Side-chain swaps in a minibinder against a bacterial YicC family protein

A lone tyrosine, the only aromatic residue in the site, sat at one end of an alanine-rich strand on the target, a bacterial YicC family protein. Beside that strand ran a helix carrying lysine and arginine side chains. All structures and binding outcomes here are predictions, with no affinity measurements behind them.

Target: MKSMTGYGEAAAQGRWAGVVAQLRTVNHRSLDLQPRLPREYLALEEEIRKCVRERISRGRVELFITRSLVRGHNRTIELDEALLRQYLQSFRRAQRKFGLKGQIDIALCASLPELFRVKESEPTGDDEAPLVFKALSGALANLERSRRREGRQLQLDILGQVRQLRGVSAALTKEAGEIETRNKQALAQRATAQPAANPNGAPENDSCSFKGDIHEEVVRLKTHVEELGRLARSREPVGKRVEFLLQEILRELNTVGSKAPQMAVVQWVVAGKERVEQIREQAHNIE

Starting binder, 87 residues: REMEMVVEVDDDDDDDDDYIWLQATYELDGFTASFYRRVPRDDPEEAAREFAEFIAEQRGWEILEMRLRRPEGGNLKLYAYLERRRR

Predicted structure:
Amino acid sequence: MKSMTGYGEAAAQGRWAGVVAQLRTVNHRSLDLQPRLPREYLALEEEIRKCVRERISRGRVELFITRSLVRGHNRTIELDEALLRQYLQSFRRAQRKFGLKGQIDIALCASLPELFRVKESEPTGDDEAPLVFKALSGALANLERSRRREGRQLQLDILGQVRQLRGVSAALTKEAGEIETRNKQALAQRATAQPAANPNGAPENDSCSFKGDIHEEVVRLKTHVEELGRLARSREPVGKRVEFLLQEILRELNTVGSKAPQMAVVQWVVAGKERVEQIREQAHNIE
Amino acid sequence: REMEMVVEVDDDDDDDDDYIWLQATYELDGFTASFYRRVPRDDPEEAAREFAEFIAEQRGWEILEMRLRRPEGGNLKLYAYLERRRR
């Protein structure tokens, strides 16, 4: 069982550059891949999309790829000597024309714009595509792990709710037996009283004394709950089958509540409906 | 809280025989994260230690202990035990 949601992250670093790949998935009917790539990797976009499609068949996939440079090893400081020469000529001309005083020194040169430039060396000998696909592959693997972990947690939660539904089914089985016992006792008491002590004791209900007869519904409920437990352990996509069984369970619970108005029965029916709704909410995220 | 990072040396996964891949694996905010570094083949044990130290510094983690293991028939692994630095 795998969740439709998950997160995966990986980074890869080479001599000159680093790459971070981040993947997030959410529930969606079809694959909707939204890559956000650095400018330097736009040429790789189709190959990146192919890599993701091989691993993810459904959902909205947000992919972020970030590039960084290894700092401090790729930088030089370059003096623009031509521009400095022009500054010096201009200052000397201004001194002559306008009678300005002062010395042209290192402090003045340091204050001049654009004279010193940090030049980044080009990376040598390394193709960055291996970094991109290493990071992407690692992020996809971690995403798969995240989806499986969440899917196992969802499975455990659903199986816990199924166990609660088994308890409801067992309690309703007991209530059905108590209803039958009361019906038998009432018939026996009427038969005893009718011959001698109660000459106007018309029977209140012959076949209608089965008003609280919920036996068939409880048997079907039990069958559906056991099948739901089997589906929750399945490795196959089971979402439609789970929803169908939840509707059938709800149908049996409704019929039980309609047939047997006893407070204990109604309380178990409500508890059962609450379990059904919990399972439905959890099942939204199952593949 | 204490955390574990595993750095695995993988000498089979590079087209260039002069290089190897290090794979660091750790948990981040409830998810598994991986960090790969391509390094020269010269001294894989020292490269793995340096990589673990780099990641710990980037994340603000303190390394409590490191242990090297080479499982029989497997890749060299460095286990780093970590805790978050207090602020």
């Amino acid at each position: 069982m795998k969740s439709m949601t998950g997160y995966g992250e990986a980074a890869a670093q080479g001599r000159w550059a680093g790459v971070v790949a981040q993947l997030r998935t959410v529930n969606h009917r079809s694959l909707d891949l939204q890559p956000r790539l650095p400018r330097e990797y736009l040429a790789l976009e189709e190959e990146i999309r192919k890599c993701v499609r091989e691993r993810i068949s459904r959902g909205r996939v947000e992919l972020f790829i970030t590039r960084s440079l290894v700092r401090g090893h790729n930088r030089t400081i370059e003096l623009d000597e031509a521009l400095l020469r022009q500054y010096l000529q201009s200052f000397r001309r201004a001194q002559r024309k306008f009678g300005l005083k002062g010395q042209i020194d290192i402090a003045l040169c340091a204050s001049l714009p654009e004279l010193f430039r940090v030049k980044e060396s080009e990376p040598t000998g390394d193709d960055e595509a291996p970094l991109v696909f290493k990071a992407l592959s690692g992020a996809l693997a971690n995403l798969e792990r995240s989806r499986r972990r969440e899917g196992r947690q969802l499975q455990l939660d659903i199986l816990g709710q199924v166990r609660q539904l088994r308890g409801v089914s067992a309690a309703l089985t007991k209530e059905a037996g108590e209803i039958e016992t009361r019906n038998k006792q009432a018939l026996a008491q009427r038969a005893t009283a009718q011959p001698a002590a109660n000459p106007n004791g018309a029977p209140e209900n012959d076949s209608c004394s089965f008003k609280g007869d919920i036996h068939e519904e409880v048997v079907r409920l039990k069958t559906h709950v056991e099948e739901l437990g089997r589906l929750a352990r399945s490795r196959e996509p089971v979402g439609k089958r789970v929803e169908f069984l939840l509707q059938e369970i709800l149908r049996e619970l409704n019929t039980v509540g309609s047939k047997a108005p006893q407070m204990a029965v109604v309380q178990w029916v409500v508890a059962g409906k609450e379990r059904v709704e919990q399972i439905r909410e959890q099942a939204h995220n199952i593949e | 809280r204490e955390m574990e990072m595993v750095v695995e040396v993988d000498d089979d996964d590079d087209d260039d025989d002069d290089y190897i891949w290090l794979q660091a694996t750790y948990e981040l905010d409830g998810f598994t994260a991986s960090f790969y570094r391509r390094v020269p083949r010269d001294d894989p044990e020292e490269a793995a230690r340096e990589f673990a130290e780099f990641i710990a510094e980037q994340r603000g983690w303190e390394i409590l202990e490191m242990r090297l293991r080479r499982p029989e028939g497997g890749n060299l692994k460095l286990y780093a035990y970590l805790e978050r630095r207090r602020r």

The binder's third strand paired with the target's strand, with S34, Y36 and R38 making backbone hydrogen bonds to target E9, A11 and Q13. Binder W21 lay against target L131 and K134. Every swap below was in the binder, and each trial was compared with the working design, the best one up to that point.

1. D13E and A33F. D13 formed a salt bridge with target K134, while A33 only grazed target E9 and N142. Computed binding stayed about level, and neither swap was kept. E13 found no lasting partner and F33 packed against E9. Either both changes mattered little, or the new packing offset the lost bridge.

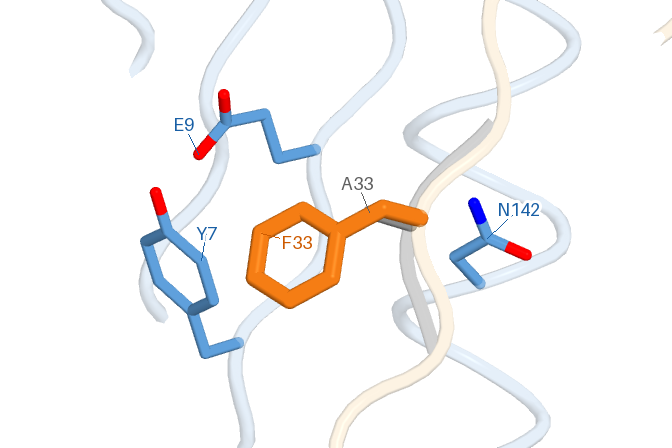
A33F near target Y7, E9 and N142, with the old side chain gray, the new one orange and target residues blue. In every panel, a dashed line is a polar contact in that particular model; a bond that most other predictions lack is treated as absent in the text.

2. L28M and F35M. L28 brushed target E9, and F35 rested on target A11. The pair was predicted to bind much as before and was set aside. M28 had no steady contact, M35 still covered A11, and binder F31 picked up E9. A flexible hydrophobic chain could apparently stand in for the ring at 35.

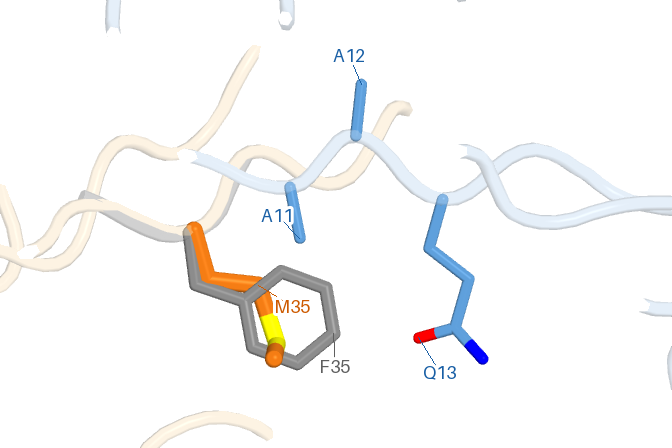
F35M beside target A11, A12 and Q13.

3. Y36M and R38L. Both old residues hydrogen-bonded to the target's backbone, and Y36 also packed against target A12, K134 and G138. Computed binding went up, and both swaps entered the working design. The strand pairing survived, M36 kept A12 and K134, and L38 packed against target R15. Binder Y19 also reached R15 and W21 reached target Q13, although the D13 salt bridge disappeared. Removing a positive charge near R15 plausibly let this end settle closer, but neither swap was tested alone.

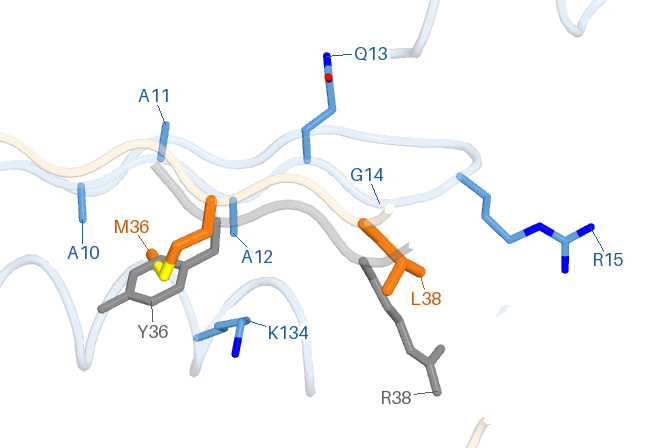
Y36M and R38L along target A10 through R15, with K134 nearby.

4. L28Q and M36F. L28 had only a glancing contact with target E9, while M36 lay against target A12 and K134. Predicted stability hardly moved, so the working design stood. Q28 remained marginal, and F36 added contact with target G138. The space between the target's strand and helix seemed to accept a ring without rewarding it.

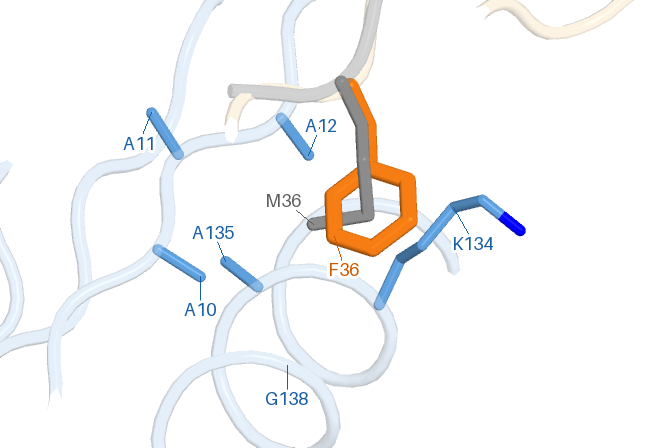
M36F among target A10, A11, A12, K134, A135 and G138.

5. A33V and S34T. A33 scarcely reached target E9 and N142. S34 paired with the backbone of target E9 and A11, packed on A10 and hydrogen-bonded to N142. The swaps were predicted to stabilize the complex, and both were carried forward. V33 packed against E9, and T34 retained all of serine's contacts. Beta-branched residues favor strands, so the pair may have steadied the binding edge. Packing on E9 seemed an incomplete explanation, since F33 had done that without a gain.

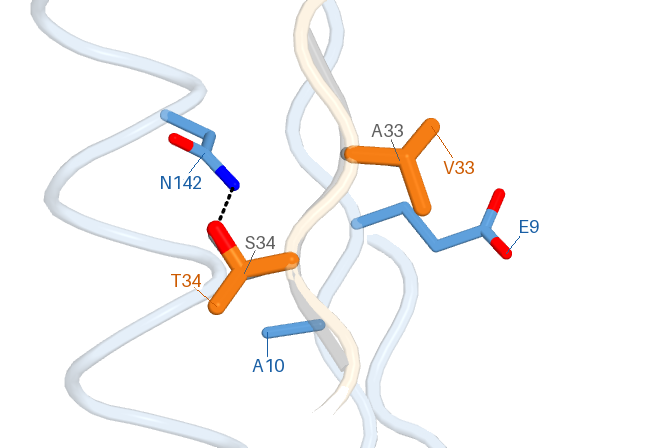
A33V and S34T facing target E9, A10 and N142.

6. E27V and R37D. E27 made a salt bridge with target R149, and R37 hydrogen-bonded to target Q13. Computed binding went down sharply, and the pair was dropped. The variant could not be placed reliably, leaving no contacts to interpret. Reversing the charge at 37 and removing the bridge at 27 were both possible causes.

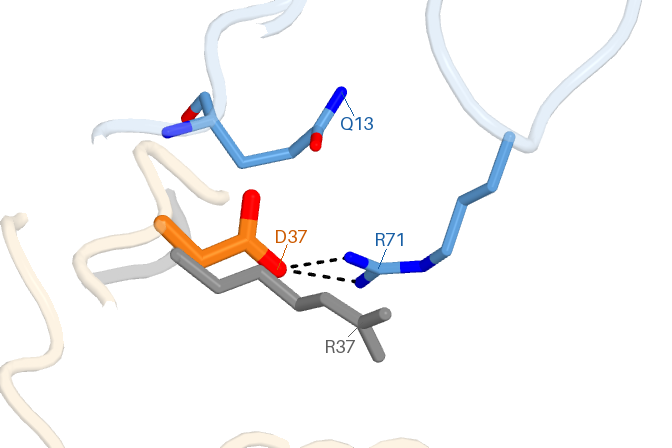
R37D with target Q13 and R71.

7. F31Y and M36F. F31 leaned on target Y7, and M36 on target A12 and K134. The variant was predicted to bind about equally well and was not adopted. Both new rings kept those contacts, and binder T32 gained a backbone hydrogen bond to target N142. The added hydroxyl at 31 appeared to contribute little.

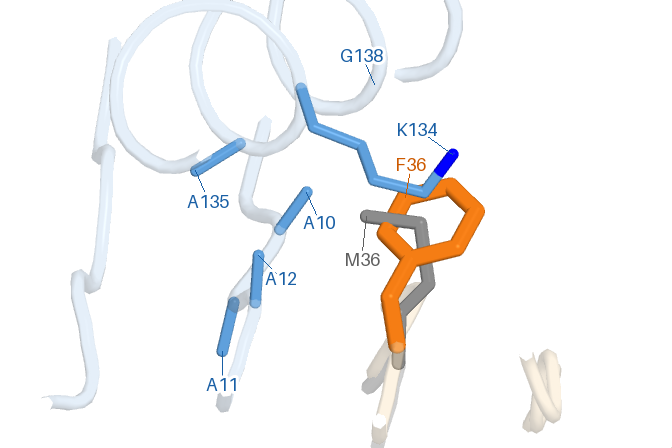
M36F shown with target A10 through A12, K134, A135 and G138.

8. Y19R and R37L. Y19 packed against target R15, while R37 supplied a hydrogen bond to target Q13. These swaps were predicted to destabilize the complex greatly and were discarded. R19 still touched R15 but brought a like charge close to it, and L37 lay on Q13 without the hydrogen bond. Repulsion and the lost polar contact could each have contributed. This was the second steep fall involving R37, though both came with another swap.

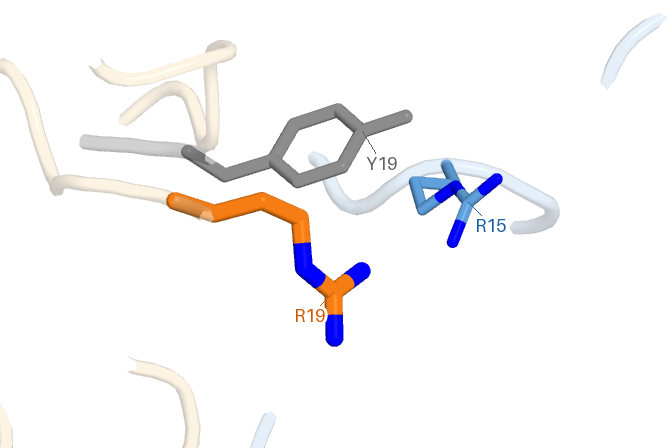
Y19R next to target R15.

9. E27I and L38Q. E27 was bridged to target R149, and L38 paired with target Q13 while packing on G14 and R15. Computed binding was essentially unchanged, and the working design stayed. I27 made no steady contact. Q38 kept Q13 and G14 but left R15, which formed a salt bridge with binder D16. The E27 bridge thus looked dispensable, shifting suspicion in trial 6 toward R37D, unless the new bridge was compensating.

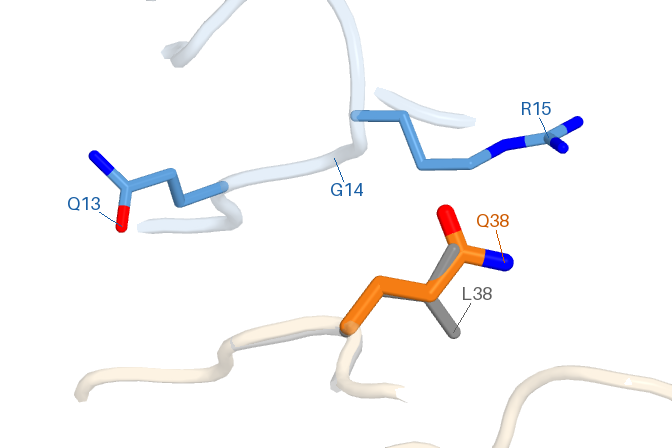
L38Q alongside target Q13, G14 and R15.

10. Y19W and F31Y. Y19 sat against target R15, and F31 against target Y7. Predicted binding held steady, so neither was taken up. W19 and Y31 kept the same partners. Aromatic faces suit arginine's flat, charged end, which may be why either ring served at 19.

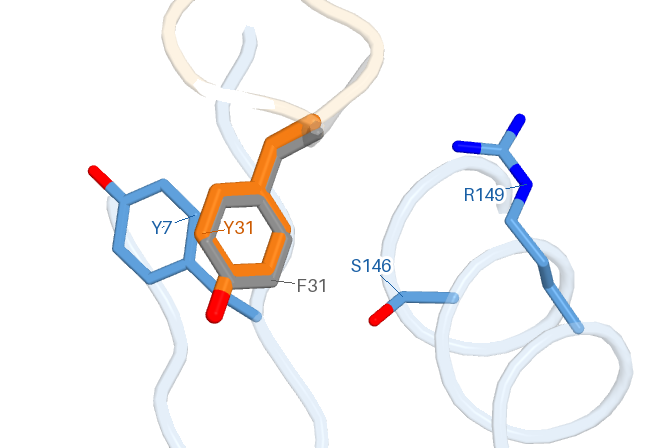
F31Y near target Y7, S146 and R149.

11. E27A and M36H. E27 paired its charge with target R149, and M36 contacted target A12 and K134. The variant was predicted to bind worse and was rejected. A27 lost the bridge, while H36 retained methionine's contacts. Since the bridge had been lost before without a net cost, histidine was the likelier cause, perhaps being too polar for a spot where methionine, phenylalanine and tyrosine had fitted.

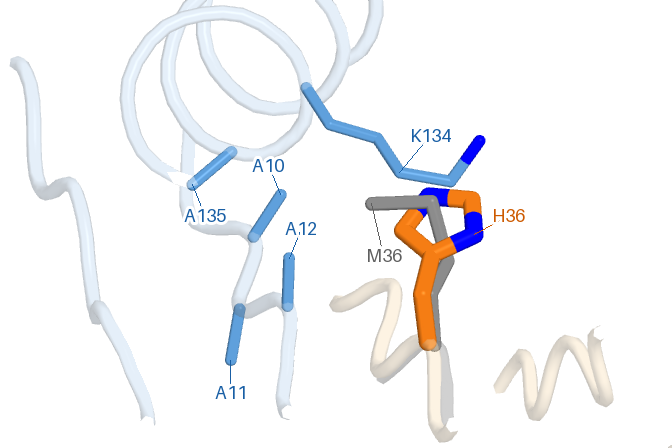
M36H among target A10, A11, A12, K134 and A135.

12. V33T and M36F. V33 packed against target E9, and M36 against target A12 and K134. Computed binding went down a long way, and the swaps were left behind. F36 reached target G138, but T33 only skimmed E9 and N142, and binder T34 lost its backbone bond to E9. Binder W21 and L38 also lost contacts. M36F had been tolerated twice, which pointed to V33T. Threonine has nearly valine's shape, so its polarity probably unsettled the pairing.

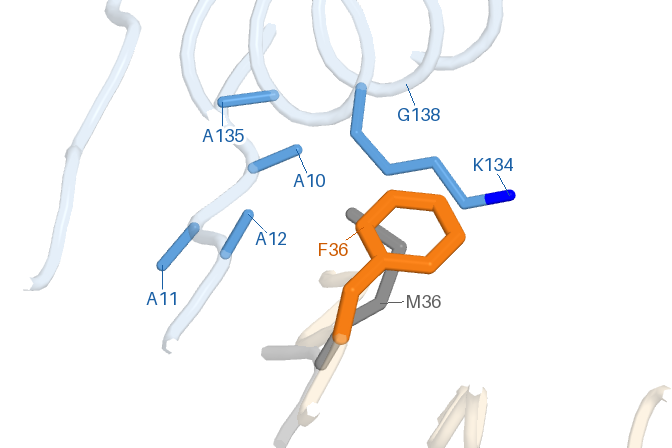
M36F with target A10 through A12 and helix residues K134, A135 and G138.

13. F31W and F35I. F31 contacted target Y7, and F35 covered target A11. The pair was predicted to bind far worse and was not retained. Both replacements kept their partners, but binder V33 came off target E9 and L38 came off target G14. A bulkier ring or a branched chain over A11 may have shifted the strand, and the two effects could not be separated.

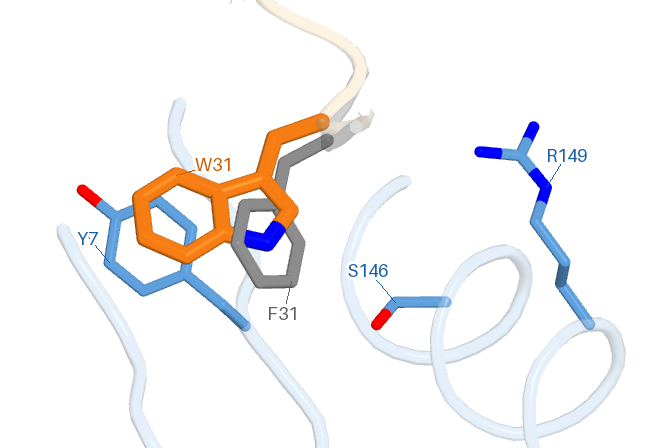
F31W beside target Y7, S146 and R149.

14. E27T and T32K. E27 held the bridge to target R149, and T32 packed on target N142 and R145. Predicted stability was about the same, and the working design remained. T27 had no lasting contact, while K32 lay against R145 despite their like charges. Flexible side chains may have let those charges stay solvated, and the E27 bridge again seemed optional.

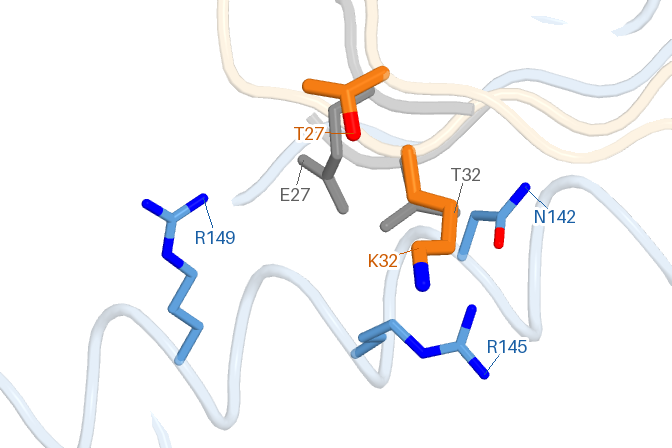
E27T and T32K facing target N142, R145 and R149.

15. E27P and F35L. E27 was salt-bridged to target R149, and F35 lay over target A11. The swaps were predicted to destabilize the complex severely and were dropped. P27 made no steady contact and L35 still packed on A11, so the contacts explained little. Proline lacks a backbone NH and may have distorted the binder's second strand. Leucine, like isoleucine earlier, could also have fitted poorly at 35.

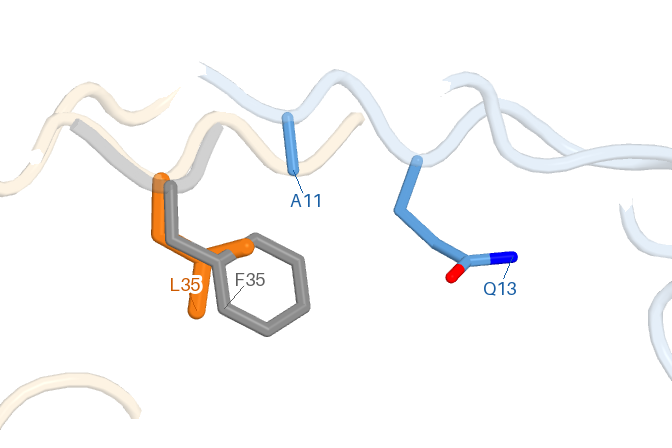
F35L by target A11 and Q13.

16. T34L and F35K. T34 bonded to the backbone of target E9 and A11, touched A10 and hydrogen-bonded to N142, while F35 packed on A11. Computed binding went down steeply, and neither swap was kept. No trustworthy pose emerged. Leucine could not supply the hydroxyl bond and may have crowded the helix, while lysine put a charge in a hydrophobic position.

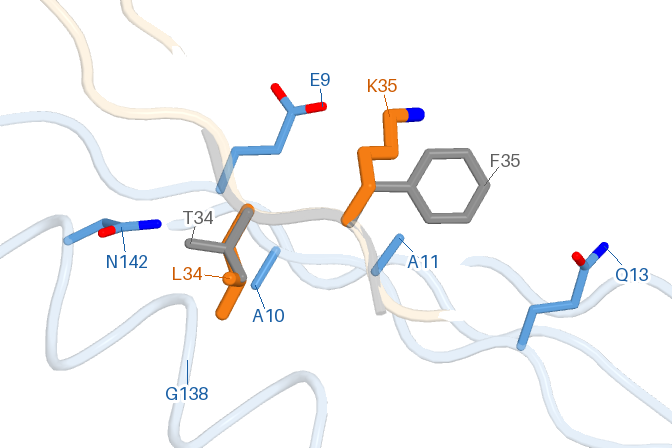
T34L and F35K laid onto the earlier design's pose, with target E9, A10, A11, Q13, G138 and N142.

The best design was the one from trial 5, carrying A33V, S34T, Y36M and R38L. It was predicted to bind far better than the start, with a confidently modelled interface.

Final binder: REMEMVVEVDDDDDDDDDYIWLQATYELDGFTVTFMRLVPRDDPEEAAREFAEFIAEQRGWEILEMRLRRPEGGNLKLYAYLERRRR

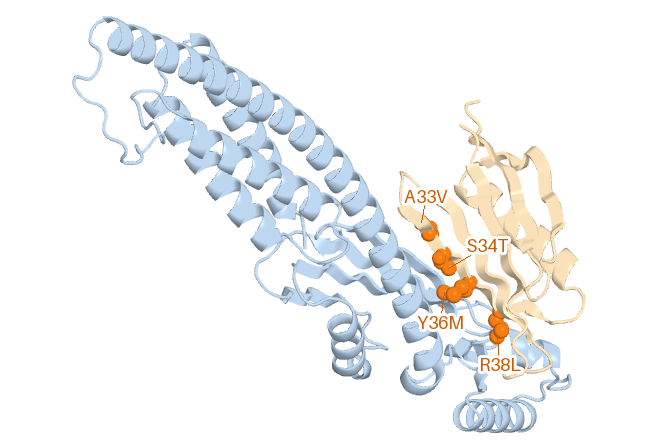
The whole final complex, with the target pale blue, the binder pale orange and side chains that differ from the start as orange spheres.

The predictions favored a binder strand paired through positions 34, 36 and 38 with target E9, A11 and Q13. Along it, they preferred nonpolar valine at 33, a small hydroxyl at 34 for target N142, phenylalanine or methionine at 35, methionine or phenylalanine at 36, arginine at 37 for target Q13, and an uncharged residue at 38. Aromatics flanked this core, with phenylalanine or tyrosine at 31 on target Y7, tyrosine or tryptophan at 19 on target R15, and the never-varied W21 on target L131 and K134. The salt bridges from binder D13 and E27 appeared optional.

The predictions argued against threonine at 33, histidine at 36, proline at 27, tryptophan at 31, leucine at 34, branched or charged chains at 35, positive charge beside target R15, and replacing binder R37. Because all swaps came in pairs, each of those warnings remained an inference.